Minibinder changes at the THEP1 loop and helix site

One phenylalanine, held on a loop, set this binding site apart: it was the only phenylalanine among the target residues there, and it sat close to both nonpolar side chains and several lysines. The target was the nucleoside-triphosphatase THEP1 from Sulfolobaceae, an enzyme that hydrolyses nucleoside triphosphates. The binder was a minibinder of 81 residues. Its structures were computed, and whether each change helped or hurt binding was likewise a calculation that no experiment has checked.

Target sequence: MQTRLRVYITGEPGVGKTTIFLKVIDKLKSQGYSISGFYCPEVREKGQRIGFKIKSLDNEVEDWLASIYAKSSIKIGKYYITINEDIINKIKEKISKSEIIGIDEIGPMELSVPKLKEIIDYVLNEKPIVVAVVHRKISFKDGKTFVVTYENRNRLDNEIFNYIISSIQ

Starting binder sequence: QFFESGDFEAEVEMFEFEDKKTGKTRLLGLIMLTKGDKIKILLFRIKNKELEEEYKKLVKEAKESGDYTKLVKFIKEKKNQ

A model of the two together, with the target as the first chain:
Amino acid sequence: MQTRLRVYITGEPGVGKTTIFLKVIDKLKSQGYSISGFYCPEVREKGQRIGFKIKSLDNEVEDWLASIYAKSSIKIGKYYITINEDIINKIKEKISKSEIIGIDEIGPMELSVPKLKEIIDYVLNEKPIVVAVVHRKISFKDGKTFVVTYENRNRLDNEIFNYIISSIQ
Amino acid sequence: QFFESGDFEAEVEMFEFEDKKTGKTRLLGLIMLTKGDKIKILLFRIKNKELEEEYKKLVKEAKESGDYTKLVKFIKEKKNQ
Repeated sequence: MQTRLRVYITGEPGVGKTTIFLKVIDKLKSQGYSISGFYCPEVREKGQRIGFKIKSLDNEVEDWLASIYAKSSIKIGKYYITINEDIINKIKEKISKSEIIGIDEIGPMELSVPKLKEIIDYVLNEKPIVVAVVHRKISFKDGKTFVVTYENRNRLDNEIFNYIISSIQ
Repeated sequence: QFFESGDFEAEVEMFEFEDKKTGKTRLLGLIMLTKGDKIKILLFRIKNKELEEEYKKLVKEAKESGDYTKLVKFIKEKKNQ
């Protein structure tokens, strides 16, 4: 596999970026591709967002990434970064073994965790195929960016998937 | 190496963070450098007003000139302090 491919997914907050990302990952898995990486689902209490978890794409590893309740030295917006280093190491091991890497999201919170940034730097520069959700303020020039909107979010996962498949072959 | 040539593209963004100890809002600078297929991301936690003012000045100068060398050097020097 000599293809270098970068696919970025961006858009306004709450438009459905994570949903599109996970649908693309699931479609690639159903085709038999080996995929690893992580995503960061939000956690809510009584309708209010209280933090984020980090989960491996195979859902085997999960922990808190950030919350309003934690006590740490790093706070981005209202969330304290609390991720366990052991969890990061487990995710890194899975990533080292895969050719297709999915990340949701490359943003200030994830980049503020040194060991996550190390993984993100490695993935962006060294892995052959990367599919990533990117914070709306971040722009990468080494790949194709798809913008999620309310008008396209019912079809964009298929478009991204088809683009990836046609680029691999 | 990567930063020592003048052939890179740069993008600079700022995010807010709160210093837990003081409760003050400060800036997190994010600088993305691209050369061909290589990407380097620099993060700079701007911990006081003096650094914030110099950082903003250097960002403005870099955007106007297209030369990010001074900004990158400043970040590297201040991260080690």

The phenylalanine was F140 of the target. Around it lay the target's I106, L111, L124 and I138, which offered nonpolar surface, and K75, K117, K137 and K141, which brought positive charge. The starting binder met this site mainly with three strands. On strand 1, the binder's E11 paired with the target's K141, E18 paired with K75, and F15 lay against P108, H135 and K137. On strand 2, M32 covered I138, S139 and F140. On strand 3, I39, I41 and L43 faced the target's nonpolar patch, while K38 paired with E126. In a loop between strands 2 and 3, D37 paired with the target's R4. This starting binder was the first template, and each mutant below was compared with the template of the moment.

1. The first mutant carried E13N + K20D + M32R. In the template, E13 on strand 1 lay against the target's K137, K20 in the following loop touched S72 and Y80, and M32 on strand 2 covered I138, S139 and F140. The triple mutant was predicted to weaken binding greatly, and the template was kept. The model gave no reliable placement of the mutant, so there were no new contacts to read. Putting a charged arginine where methionine had met I138 and F140 may have hurt, but the three changes were not separated.

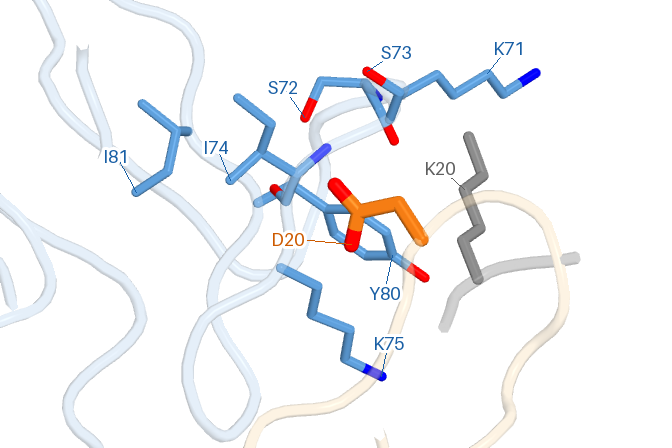
Close-up of K20D laid onto the template's pose, with the old side chain in gray, the new one in orange and the target's residues, including S72, S73, K75 and Y80, in blue. Here and below, any dashes link polar atoms that lie close in one sampled model; only those that persist from model to model count as bonds in the text.

2. The next mutant combined K20E + I41F. K20 touched the target's S72 and Y80, and I41, in the middle of strand 3, lay against L111, K117 and F140 while its backbone hydrogen-bonded to K117. Together the two changes were predicted to strengthen binding, and the mutant became the template. E20 made only slight contact with S72 and S73. F41 kept L111, F140 and the backbone bond, lost its side-chain contact with K117, and reached I106 and L124. Nearby, L43 gained S112 and I39 lost D142. The larger aromatic side chain probably covered more of the nonpolar patch, though the share owed to K20E was unknown.

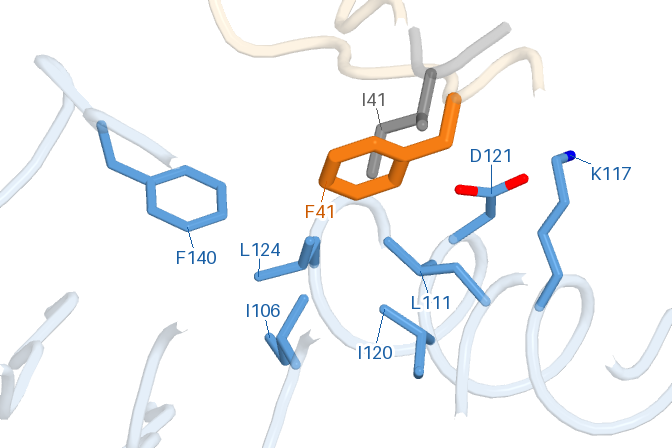
Close-up of I41F, with the target's I106, L111, K117, L124 and F140 among the residues drawn.

3. E13N was then tried alone. E13 lay against the target's K137 without forming a salt bridge. This mutant was predicted to strengthen binding and replaced the template. The N13 side chain still touched K137 and now also hydrogen-bonded to its backbone. Next to it on the same strand, the binder's E11 gained contact with I138 and hydrogen bonds to S139, both its side chain and its backbone. A short, neutral amide, able to hydrogen-bond with a backbone, seemed to suit this spot better than a carboxylate.

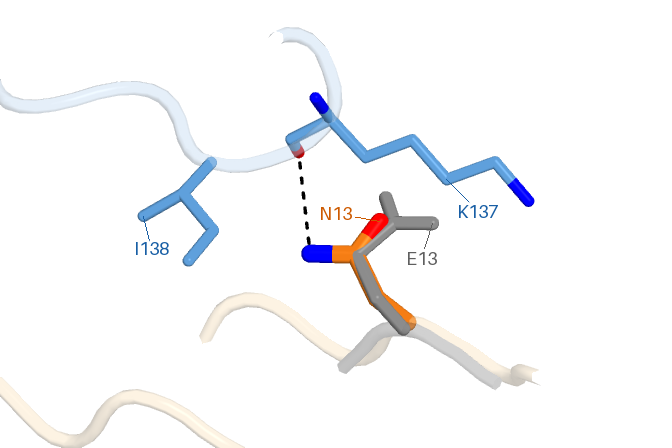
Close-up of E13N, with the target's K137 and I138 drawn.

4. This mutant joined N13Q + I39L + F41L. N13 held the target's K137 as just described, I39 lay against F140 with its backbone bonded to N125, and F41 filled the space among I106, L111, L124, I138 and F140. A large predicted weakening of binding followed, and the template did not change. No dependable pose came out, so the contacts could not explain the result. Losing the aromatic ring at position 41 was one plausible cause, but the other two changes could have contributed.

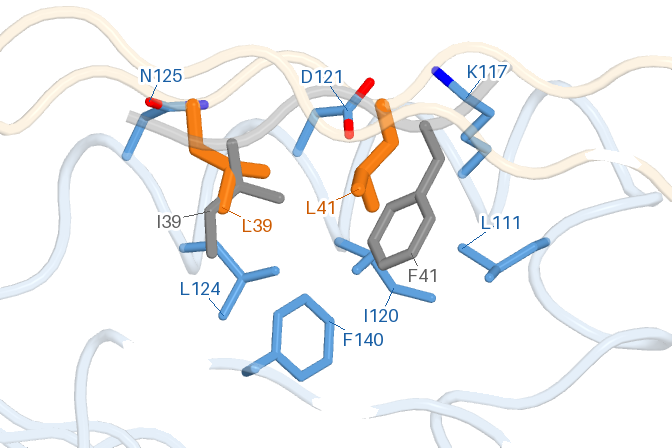
Close-up of F41L and I39L, with the target's L111, K117, L124, N125 and F140 among the residues drawn.

5. F15W tested a larger aromatic residue on strand 1. F15 lay against the target's P108, H135 and K137. The mutant was predicted to weaken binding greatly, so the template was retained. Its placement was too uncertain to show what W15 touched. Since this was a single change, the effect belonged to position 15, and tryptophan was perhaps too bulky for the space that phenylalanine had filled.

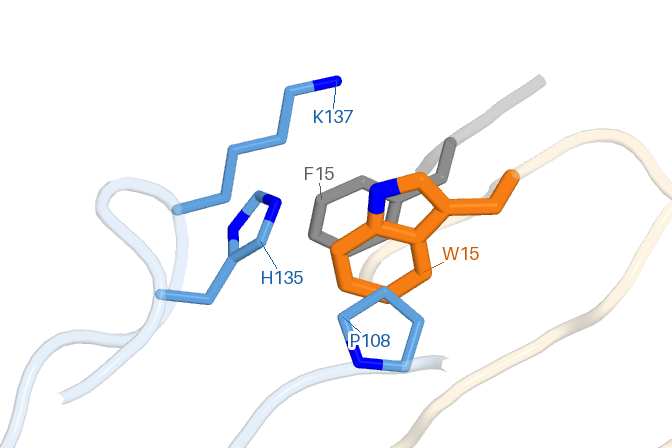
Close-up of F15W, with the target's P108, H135 and K137 drawn.

6. Three changes came together in F15L + D37V + F41D. F15 touched the target's P108, H135 and K137; D37 held R4 through a salt bridge and a backbone hydrogen bond; F41 sat in the nonpolar patch around L111 and F140. Binding was predicted to be much weaker, and the template went on unchanged. Again the model could not place the mutant with confidence. The chemistry looked unfavorable at two points, a charge put into a nonpolar patch and a charge removed from beside R4, but neither could be singled out.

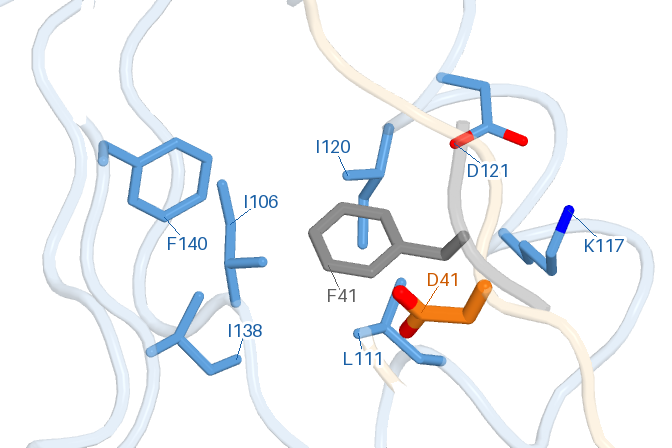
Close-up of F41D laid onto the template's pose, with the target's I106, L111, K117, I138 and F140 among the residues drawn.

7. F15Y kept the aromatic ring at position 15 and added a hydroxyl. The old F15 met the target's P108, H135 and K137. The mutant was predicted to weaken binding, though not by the largest margin, and the template stood. Y15 touched the same three residues, while the binder's N13 lost its side-chain contact with K137. The added polar group may have disturbed a close fit; the contacts at position 15 itself showed no loss.

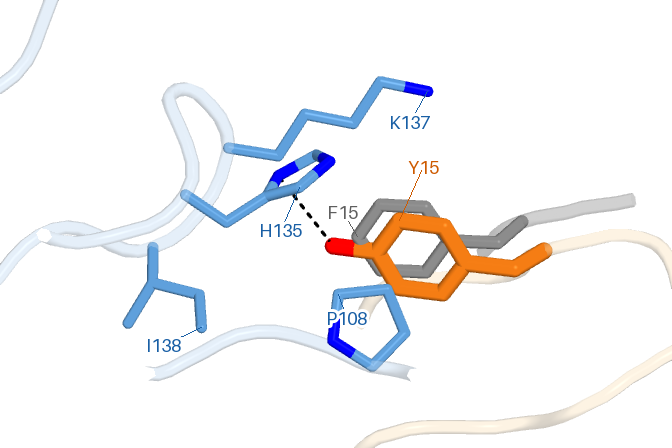
Close-up of F15Y, with the target's P108, H135, K137 and I138 drawn.

8. E9I replaced an acidic residue near the start of strand 1 with a nonpolar one. E9 made only slight contact with the target's K141. The change was predicted to weaken binding, and the template was not replaced. I9 had no lasting contact with the target, although the binder's E18 gained a backbone hydrogen bond with K75. The likely cost was a negative charge lost from beside a lysine.

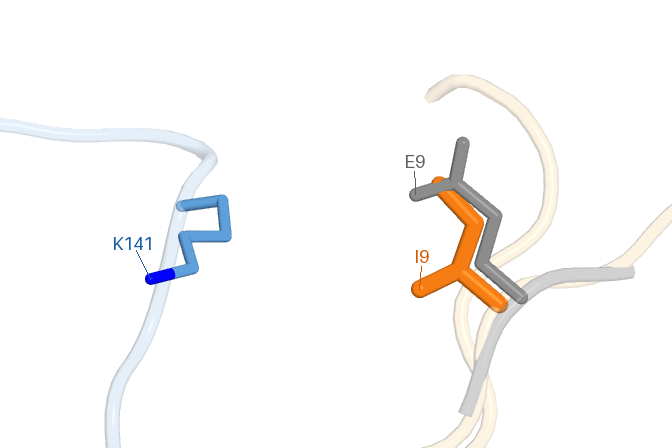
Close-up of E9I, with the target's K141 drawn.

9. K40N fell on strand 3, between two residues that faced the target. K40 itself only grazed the target's D121. Binding was predicted to stay about the same, and the original K40 was kept in the template. N40 grazed K117 as well as D121. With so little contact before or after, the side chain at this position probably mattered little.

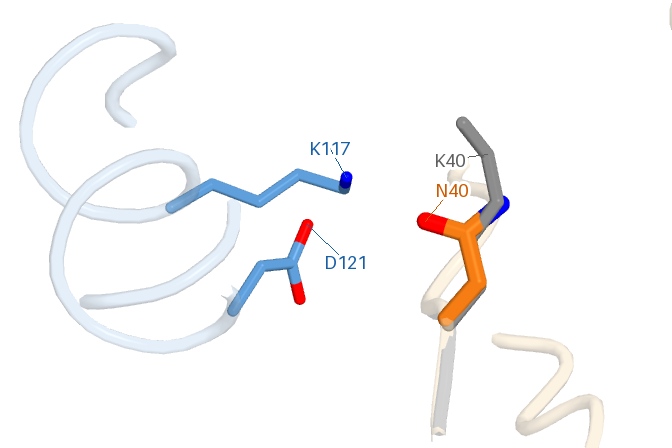
Close-up of K40N, with the target's K117 and D121 drawn.

10. E11N + E18Q + F41L changed two acidic residues on strand 1 and the aromatic one on strand 3. E11 touched the target's I138 and S139 and hydrogen-bonded to S139, E18 lightly touched G77, and F41 occupied the nonpolar patch. The mutant was predicted to weaken binding greatly, leaving the template in place. It had no trustworthy pose. Two negative charges and an aromatic ring were lost at once, which may have added up, but the mutant could not say which loss counted most.

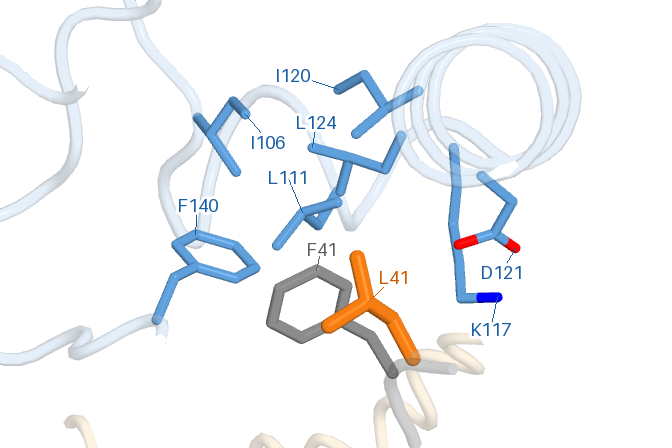
Close-up of F41L, with the target's I106, L111, K117, L124 and F140 among the residues drawn.

11. E11S examined position 11 alone. E11 lay against the target's I138 and S139, and its side chain hydrogen-bonded to S139. Serine here was predicted to weaken binding, and E11 stayed in the template. S11 kept no steady contact with the target. Its side chain was probably too short to reach what glutamate had reached.

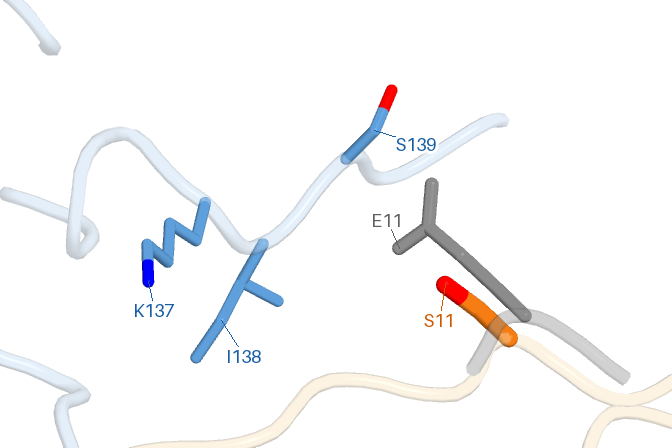
Close-up of E11S, with the target's K137, I138 and S139 drawn.

12. F15M + I39Y altered one residue on each of two strands. F15 touched the target's P108, H135 and K137; I39 lay against F140, with its backbone bonded to N125. The pair was predicted to weaken binding greatly, and neither change was taken up. M15 touched the same residues as F15. Y39 kept F140 and the backbone bond, and added L124 and D142, including a hydrogen bond to D142. The binder's E11 lost I138. These contacts did not account for so large a loss.

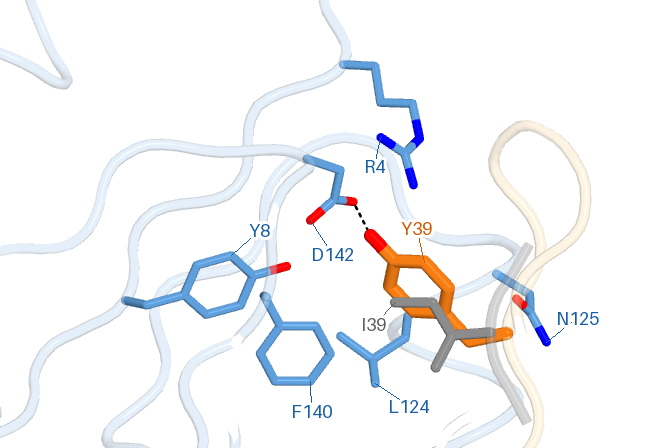
Close-up of I39Y, with the target's L124, N125, F140 and D142 among the residues drawn.

13. E11L + E18T + E20W removed three acidic residues. E11 held the target's I138 and S139, E18 lightly touched G77, and E20 lightly touched S73 and K75. Together they were predicted to weaken binding greatly, and the template remained. L11 still lay against I138 and S139 but lost the hydrogen bonds. T18 again only brushed G77, W20 only brushed Y80, and the binder's M32 lost I138. Removing negative charge near a site rich in lysines was a likely cost, shared in unknown parts.

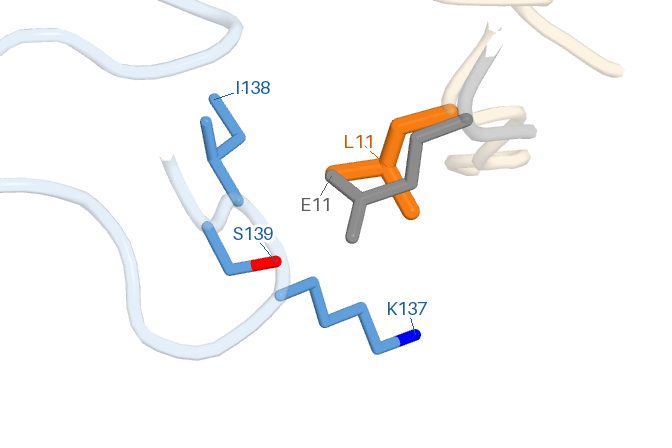
Close-up of E11L, with the target's K137, I138 and S139 drawn.

14. F15L + F17M + D37S touched strand 1 and the loop before strand 3. F15 met the target's P108, H135 and K137, F17 grazed G77, and D37 held R4 by a salt bridge and a backbone hydrogen bond. Much weaker binding was predicted, and the template was carried on. L15 kept all three of its predecessor's contacts and M17 grazed I76, but S37 only grazed R4 and N125. The binder's E20 gained a salt bridge with K78, while L30 lost L111 and L43 lost K117. The missing charge pair with R4 was the clearest loss, though it was not tested alone.

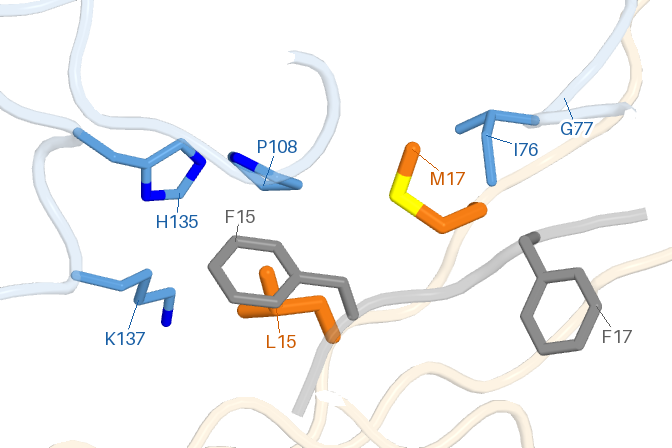
Close-up of F15L and F17M, with the target's I76, G77, P108, H135 and K137 drawn.

15. L30Y put an aromatic residue with a hydroxyl on strand 2. L30 lay against the target's L111 and I138. The change was predicted to weaken binding greatly, and L30 was retained. Y30 kept I138 and hydrogen-bonded to the backbone of K137, but lost L111. Among its neighbors in the binder, L28 gained P108, F41 lost I106 and L43 lost S112. The larger, more polar side chain probably fitted poorly here, and one new hydrogen bond did not make up for it.

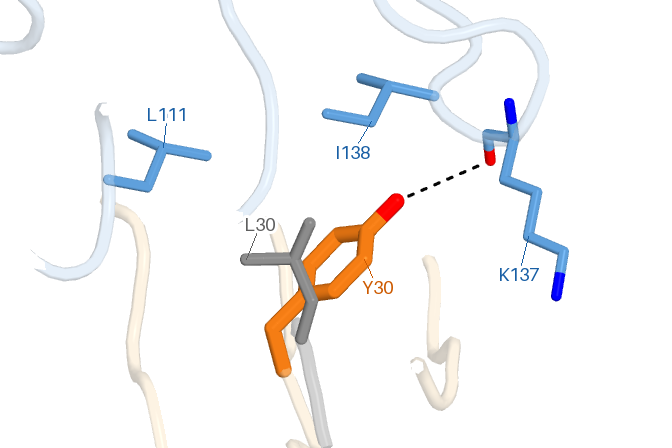
Close-up of L30Y, with the target's L111, K137 and I138 drawn.

16. I39T + L43V + R45F changed three positions along strand 3. I39 touched the target's F140 and bonded through its backbone to N125, L43 lay against L111, S112 and K117, and R45 only grazed I76. The triple mutant was predicted to strengthen binding and became the template. T39 kept the backbone bond and exchanged F140 for L124, V43 kept only L111, and F45 now lay against I74 and S112. Elsewhere in the binder, E18 gained a backbone bond with K75, E20 gained S73 and F41 gained K117. The new nonpolar contact of F45 with I74 may have helped, but the three changes were not separated.

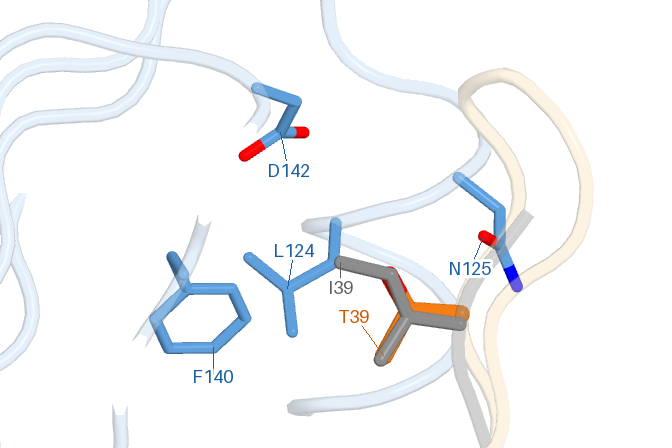
Close-up of I39T, with the target's L124, N125, F140 and D142 drawn.

17. F41Y added only a hydroxyl to the aromatic residue in the middle of strand 3. F41 touched the target's I106, L111, K117, I138 and F140, and its backbone bonded to K117 and D121. This single change was predicted to weaken binding greatly, and F41 stayed in the template. The mutant could not be placed reliably. A polar group among mostly nonpolar neighbors was the probable difficulty.

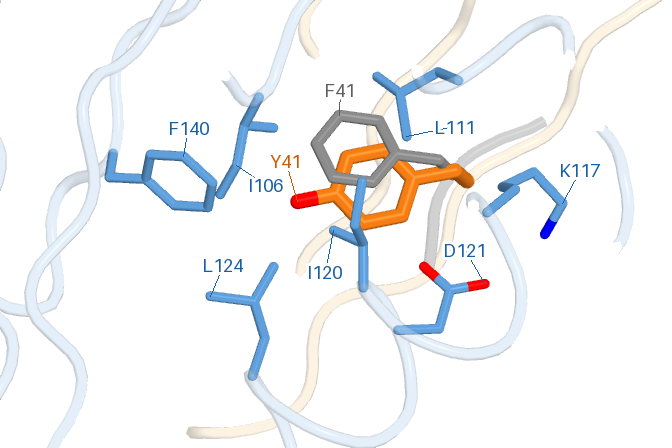
Close-up of F41Y laid onto the template's pose, with the target's I106, L111, K117, L124 and F140 among the residues drawn.

18. E9Q + F45L changed one residue on strand 1 and one on strand 3. E9 now formed a salt bridge with the target's K141, and F45 lay against I74 and S112. The pair was predicted to weaken binding, and the template was unchanged. Neither Q9 nor L45 kept a steady contact. The binder's F17 gained G77, but E18 lost its salt bridge and its other contacts with K75. Glutamine carries no charge to pair with K141, and leucine is smaller than phenylalanine; either could have contributed.

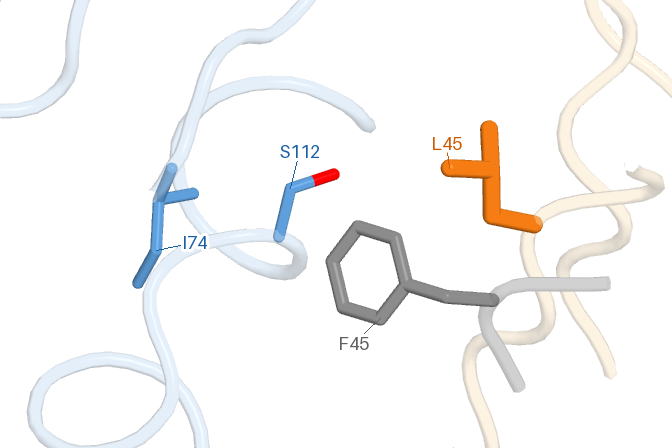
Close-up of F45L, with the target's I74 and S112 drawn.

The best design overall was therefore the template formed by I39T + L43V + R45F on top of K20E + I41F and E13N. It was predicted to bind far more strongly than the starting binder.

Final binder sequence: QFFESGDFEAEVNMFEFEDEKTGKTRLLGLIMLTKGDKTKFLVFFIKNKELEEEYKKLVKEAKESGDYTKLVKFIKEKKNQ

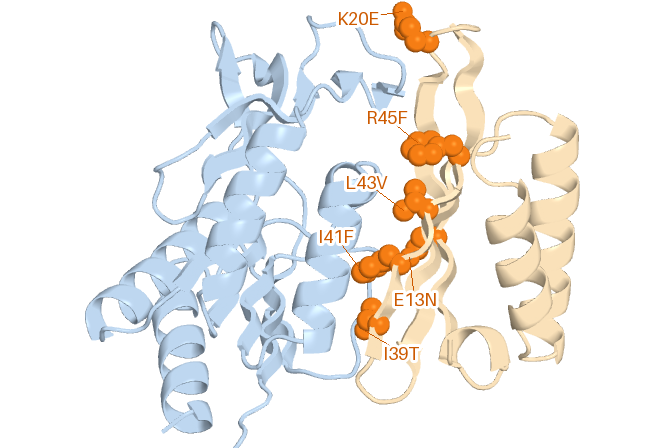
The whole final complex, with the target in pale blue, the binder in pale orange and the side chains that differ from the start as orange spheres.

What this target wanted from a binder, as far as the predictions went, was an aromatic and nonpolar center with acidic residues around it. The center was position 41, facing the target's I106, L111, I138 and F140. Phenylalanine was favored there: tyrosine alone was predicted to cost a great deal, and leucine and aspartate appeared only in mutants that lost, always with other changes. Position 15, against P108, H135 and K137, also favored phenylalanine. Tryptophan and tyrosine each scored as losses alone, while leucine and methionine were tested only in company. Position 30 favored leucine over tyrosine, next to L111 and I138.

Around this center, the predictions favored side chains that answered the target's charges and backbone. Glutamate at position 11 reached S139, and serine did not. Glutamate at position 9 suited K141 better than isoleucine did. Asparagine at position 13 was favored over glutamate beside K137. Keeping E18 near K75 and D37 near R4 looked sensible, but their replacements were never tested alone. The same doubt applied to E20, T39, V43 and F45, which came in with other changes. Position 40 seemed free to vary, at least between lysine and asparagine.

The predictions advised against adding a hydroxyl to the aromatic residues at 15 and 41, and against giving up acidic residues near the lysines. Charge within the nonpolar patch also looked unwise, though it was tried only in combination. New contacts alone were a poor guide, since Y39 and Y30 both gained some in mutants predicted to bind much less well.